Substitutions in an antibody Fv modelled against an Oscillibacter DUF6881 protein

The target was a DUF6881 domain-containing protein from Oscillibacter, possibly a single domain of it, with this sequence: MRYYMIQWQPEADDDPVRMYLELSDDGLTAYRRLEMYQNGIYAALEEPAPADLSTLTGEGERMILSASQFNEVWHQTRELPDGLMGLFF

The starting binder was an antibody Fv with these heavy and light variable domains: VH: EVQLVESGGGLVQPGGSLRLSCAASEFNPLLDGDSWVRQAPGKGLEWVSVIYNYDLTFYADSVKGRFTISRDNSKNTLYLQMNSLRAEDTGVYYCARERFGLLVYWGQGTLVTVSS VL: DIQMTQSPSSLSASVGDRVTITCQASQDIKYFLNWYQQKPGKAPKLLIFDASKLHTGVPSRFSASGSGTDFTFTISSLQPEDIATYYCHQKNKYPWTFGQGTRLEIK

Residues are numbered sequentially along each chain, not by an antibody convention, and binder residues are labelled heavy or light. All structures and effects on binding came from computational prediction, and none from experiment.

The site spanned several target strands, including Q7, R18, Y20, M36 and Y42, a helix bearing Q69, V73, Q76 and T77, and the C-terminal segment from D82 to F89. CDR-H2 lay against the strands, CDR-H1 bridged strands and helix, and CDR-H3 reached toward the C-terminus. The light chain met target D13, Q38, N39, I41, D82 and G83. Each variant was made from, and compared with, the best design so far, called the reference.

Introduced into the starting design, heavy N53W in CDR-H2 produced no net change in predicted binding. The asparagine had made backbone hydrogen bonds with target Q7 and R18, and tryptophan kept only the one with R18. Nearby, heavy L56 gained packing against target Q7, and heavy F58 against target V17. The large indole ring found no packing partner of its own, and the substitution was not kept.

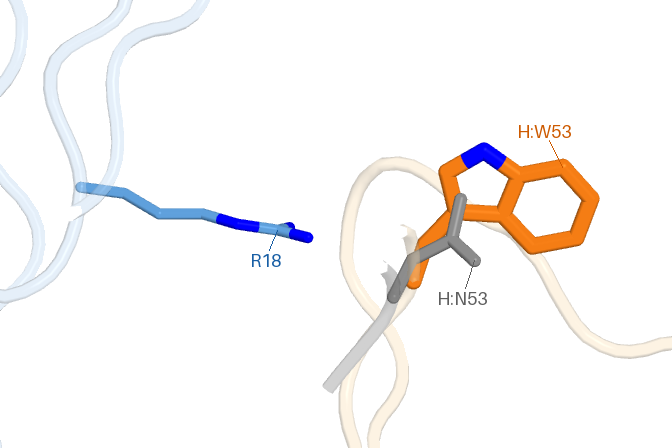
Heavy N53W beside target R18, with the old side chain in gray, the new one in orange and target residues in blue. In every panel, a dashed line is a polar contact in that particular model; only those that persist from model to model count as bonds in the text.

With heavy Y105F in CDR-H3, predicted binding held steady versus the reference. The tyrosine had packed against target F89 and hydrogen-bonded to its backbone, whereas phenylalanine, which lacks the hydroxyl, made no lasting contact. This contact with the target's last residue therefore seemed to contribute little. The reference was unchanged.

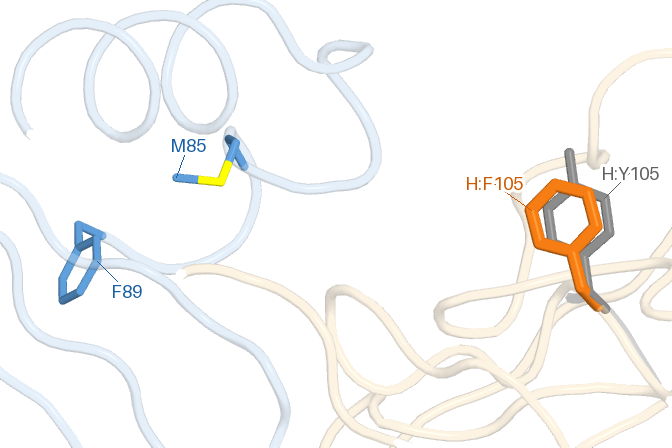
Heavy Y105F with target M85 and F89.

Heavy R99Y, also in CDR-H3, was a probable impairment in the model and was discarded. Arginine had packed against target F89; tyrosine lay against F88 instead, and the binder shifted on the target. Heavy F100 lost target M85, and heavy L30 lost its backbone hydrogen bond with target R18 and traded packing on Q69 for E72. Heavy F58 gained target V17. A rigid ring in place of a flexible side chain may have displaced contacts well beyond its own position.

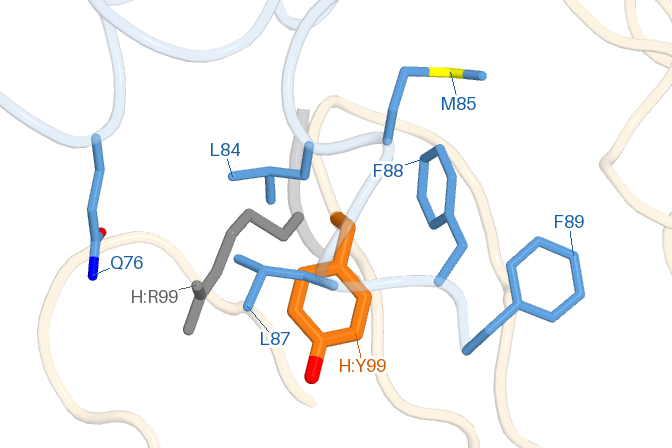
Heavy R99Y with target Q76, M85, F88, F89 and their neighbours.

Swapping in heavy Y52I in CDR-H2 left a weaker predicted binder, so tyrosine stayed. Both side chains packed against target M36, but the surrounding hydrogen bonds changed. Backbone bonds from heavy L30 and N53 to target R18, and from heavy Y54 to target Q7, disappeared. Heavy N53 instead packed on R18 and bonded to it differently, and heavy D55 bonded to Q7. The shorter, β-branched isoleucine may have held the loop less well against the strands.

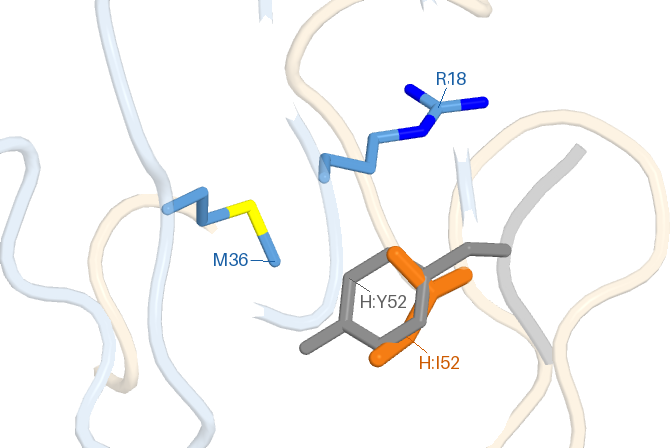
Heavy Y52I with target R18 and M36.

Heavy F100G in CDR-H3 appeared to impair binding severely in the prediction and was rejected. The phenyl ring had packed against target Y42, T77 and M85, whereas glycine only grazed target N39 and G40. The ring probably filled a largely hydrophobic patch where strand and helices meet, and glycine may also have loosened the loop. New packing by heavy L56 on target Q7 and heavy F58 on target V17 did not compensate.

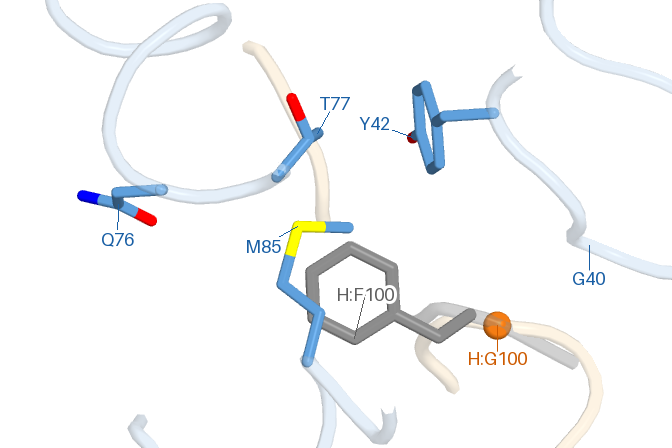
Heavy F100G with target G40, Y42, Q76, T77 and M85.

Introducing heavy Y105W left predicted binding intact. Tryptophan gave up the tyrosine's hydrogen bond and packing with target F89 and rested on F88, while heavy L56 again gained target Q7. As with phenylalanine, the outcome suggested that this position accepted different aromatic rings without depending on a particular contact. Tyrosine was retained.

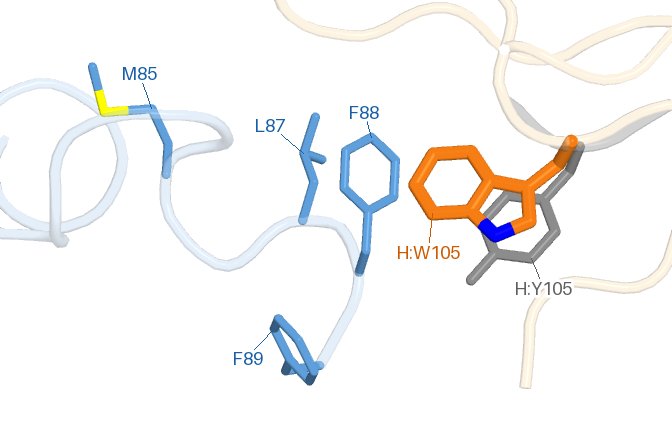
Heavy Y105W with target M85, L87, F88 and F89.

Introduced into the reference, heavy Y54G in CDR-H2 produced a gain in predicted binding and was carried forward. Tyrosine had packed against target M5 and M63 and made a backbone hydrogen bond with Q7; glycine only brushed Q7, E61 and M63. Heavy L56 and F58 gained target Q7 and V17, but they had also done so in variants that did not improve, so the contacts did not explain the gain. Glycine may have relieved crowding or allowed a backbone conformation that is unfavorable for other residues.

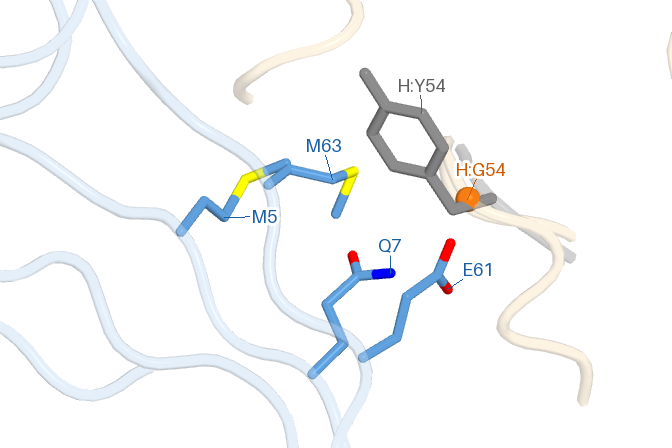
Heavy Y54G with target M5, Q7, E61 and M63.

With heavy D55H at the next position, predicted binding improved over the reference. Aspartate had made no consistent contact. Histidine packed against target E61 and hydrogen-bonded to it, including through the backbone, although heavy F58 lost target V17. Replacing a carboxylate with a hydrogen-bond donor plausibly suited this acidic part of the target. The variant, carrying heavy G54 and H55, became the reference.

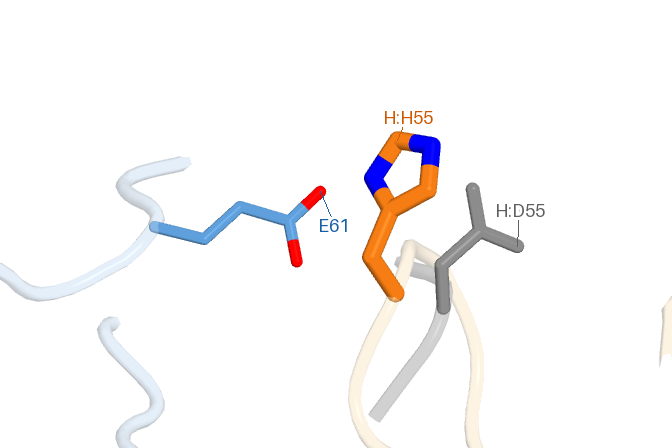
Heavy D55H with target E61.

Heavy G54L was a probable setback for modelled binding, and glycine stayed. Where glycine had only skimmed target Q7 and E61, leucine packed against M5, Q7 and M63 and restored the backbone hydrogen bond with Q7. Heavy L30 also gained target M5 and L65. However, heavy H55 lost its backbone bond with target E61, and heavy N28 lost a hydrogen bond that it made with target E72 in the reference. The added packing seemed to come at the expense of neighbouring polar contacts.

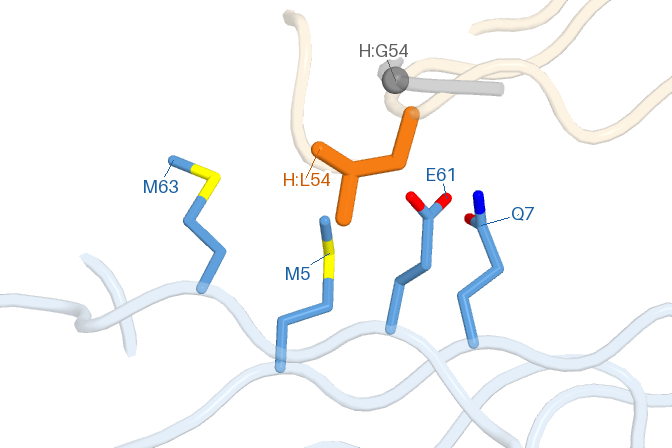
Heavy G54L with target M5, Q7, E61 and M63.

Swapping in heavy P29A in CDR-H1 together with heavy Y105L gave a weaker predicted binder, and neither was kept. Proline and alanine both made only marginal contact with target M5 and R18. Heavy Y105, which just reached target F88 in this reference, gave way to a leucine with no stable contact. These small differences did not account for the loss. Proline's rigidity or the aromatic ring might have supported loop shape, but the two effects could not be separated.

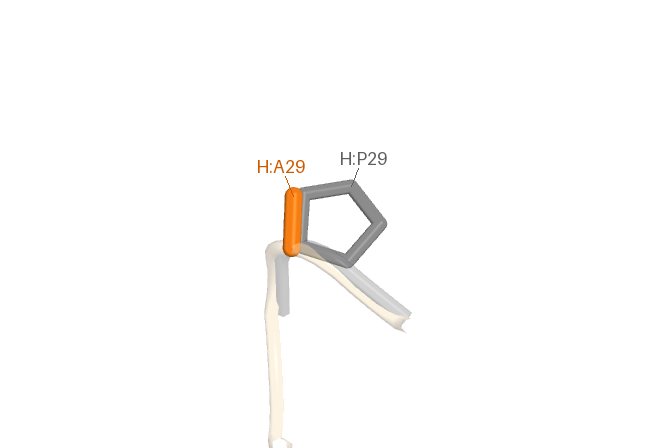
Heavy P29A, with no target residue close enough to be drawn.

Light F49Y, in the framework, appeared to have no effect on predicted binding. Phenylalanine had lain at the edge of contact with target D82, and tyrosine packed against M85. Adding a hydroxyl and this peripheral contact brought no evident benefit, and the reference stood.

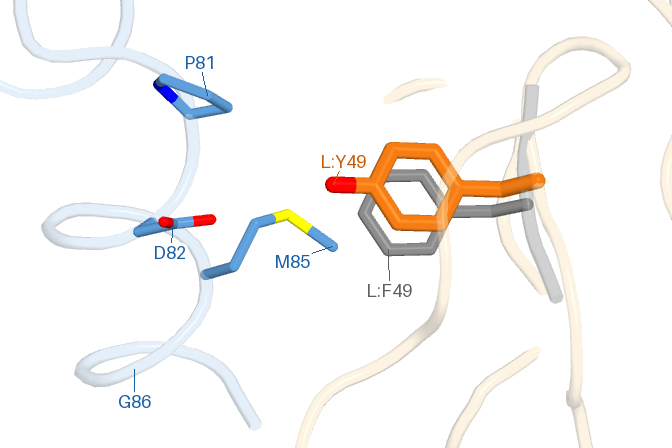
Light F49Y with target P81, D82, M85 and G86.

Introducing heavy G54K lowered predicted binding, and it was dropped. Lysine replaced glycine's glancing contacts with a backbone hydrogen bond to target E61, but formed no salt bridge. Heavy P29 gained a backbone bond with target R18, and heavy L30 packed on target M5 and M63. Hydrogen bonds were lost between heavy H55 and target E61, heavy N53 and target Q7, and heavy N28 and target E72. Since tyrosine, leucine and lysine all fared worse than glycine, the likely obstacle was bulk or backbone geometry.

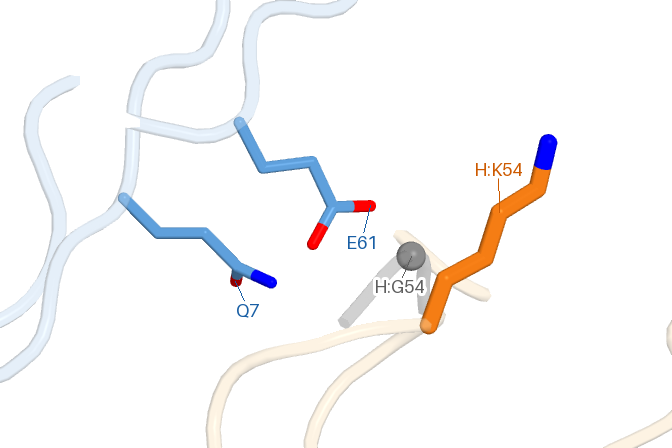
Heavy G54K with target Q7 and E61.

Introduced together, heavy R99T and light K91N in CDR-L3 produced a loss in predicted binding and were not adopted. In this reference, heavy R99 hydrogen-bonded to target Q76, whereas the much shorter threonine only grazed F88. At light position 91, lysine's packing on target N39 became a hydrogen bond from asparagine to the N39 backbone. Losing arginine may have mattered, as with heavy R99Y, but the pair did not isolate it.

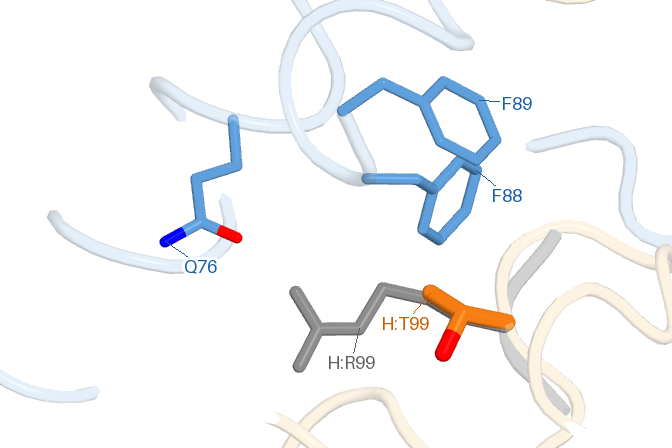
Heavy R99T with target Q76, F88 and F89.

With light K93R in CDR-L3, predicted binding held steady. Both residues packed against target D13 and formed a salt bridge with it, so either long, positive side chain seemed adequate opposite this aspartate. Lysine remained.

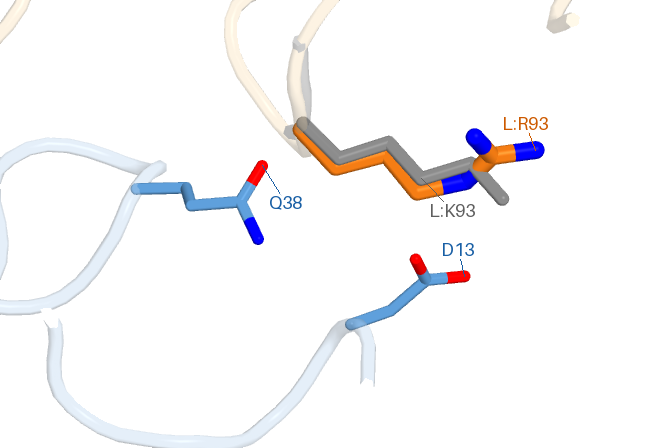
Light K93R with target D13 and Q38.

Heavy Y52W combined with heavy H55G was a probable impairment in the model and was set aside. Tryptophan kept the packing on target M36 and added R18, and heavy P29 and N53 gained backbone hydrogen bonds with R18. Glycine, however, lost all of histidine's contacts with target E61 and scarcely reached Q7. That loss was a plausible cause, given the earlier gain from histidine, although a cost from tryptophan could not be excluded.

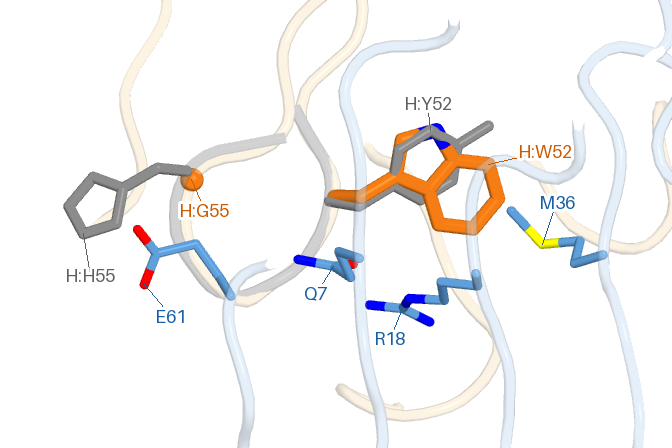
Heavy Y52W and H55G with target Q7, R18, M36 and E61.

Swapping in heavy L30T and heavy G33Q, both in CDR-H1, gave a stronger predicted binder, which became the reference. Threonine kept leucine's backbone hydrogen bonds with target R18 and Y20 and its packing on Q69, and exchanged V73 for M5 and L65. Glutamine came into light contact with target R18 and M36, where glycine had made no steady contact. Heavy Y52 gained target V17, heavy L56 moved from V17 to target W8, and heavy L31 lost target Y42. The smaller threonine may have seated the loop better, or glutamine may have stiffened it; neither was tried alone.

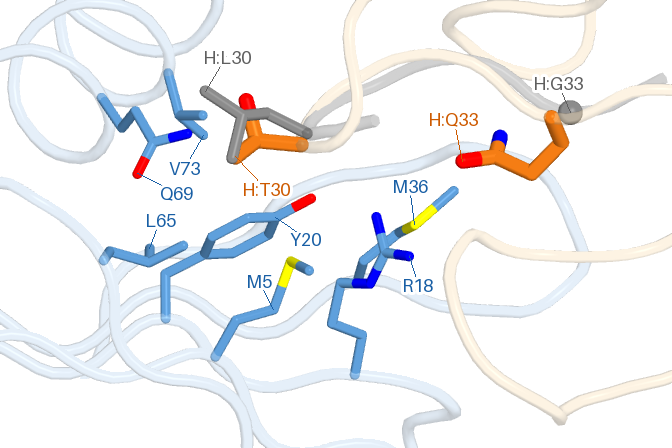
Heavy L30T and G33Q with target M5, R18, Y20, M36, L65, Q69 and V73.

The best design overall carried heavy L30T, G33Q, Y54G and D55H, with the light chain unchanged. Its predicted binding was far better than that of the starting design, and its interface was modelled with confidence.

Its sequences were: VH: EVQLVESGGGLVQPGGSLRLSCAASEFNPTLDQDSWVRQAPGKGLEWVSVIYNGHLTFYADSVKGRFTISRDNSKNTLYLQMNSLRAEDTGVYYCARERFGLLVYWGQGTLVTVSS VL: DIQMTQSPSSLSASVGDRVTITCQASQDIKYFLNWYQQKPGKAPKLLIFDASKLHTGVPSRFSASGSGTDFTFTISSLQPEDIATYYCHQKNKYPWTFGQGTRLEIK

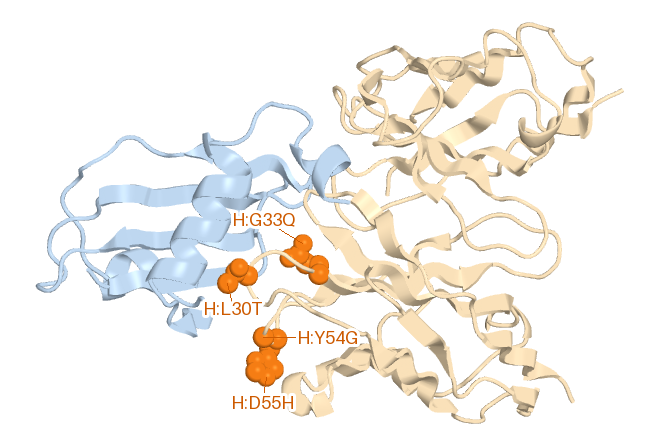
The final complex, with the target in pale blue, the binder in pale orange and side chains that differ from the start as orange spheres.

For this target, the predictions favored a large hydrophobic side chain at heavy 100, where phenylalanine covered target Y42 and M85 and its removal was severely penalized. Along the strands, they favored tyrosine at heavy 52 against target M36, glycine at heavy 54, and histidine at heavy 55 to hydrogen-bond with target E61. They also favored heavy T30 and Q33 as a pair, with the backbone bonds to target R18 and Y20 preserved, and the long, polar heavy R99 beside target Q76 and F89.

Light 93 accepted either lysine or arginine opposite target D13, heavy 53 tolerated tryptophan, and heavy 105 and light 49 tolerated the aromatic exchanges tried. Other modelled contacts, including heavy L56 to F58 along target Q7 to P10, light F32 on target N39 and I41, and the salt bridge from light K53 to target D82, came from residues that were never varied. The predictions argued against glycine at heavy 100, tyrosine at heavy 99, isoleucine at heavy 52, an acid at heavy 55 and bulky side chains at heavy 54, even when those added contacts.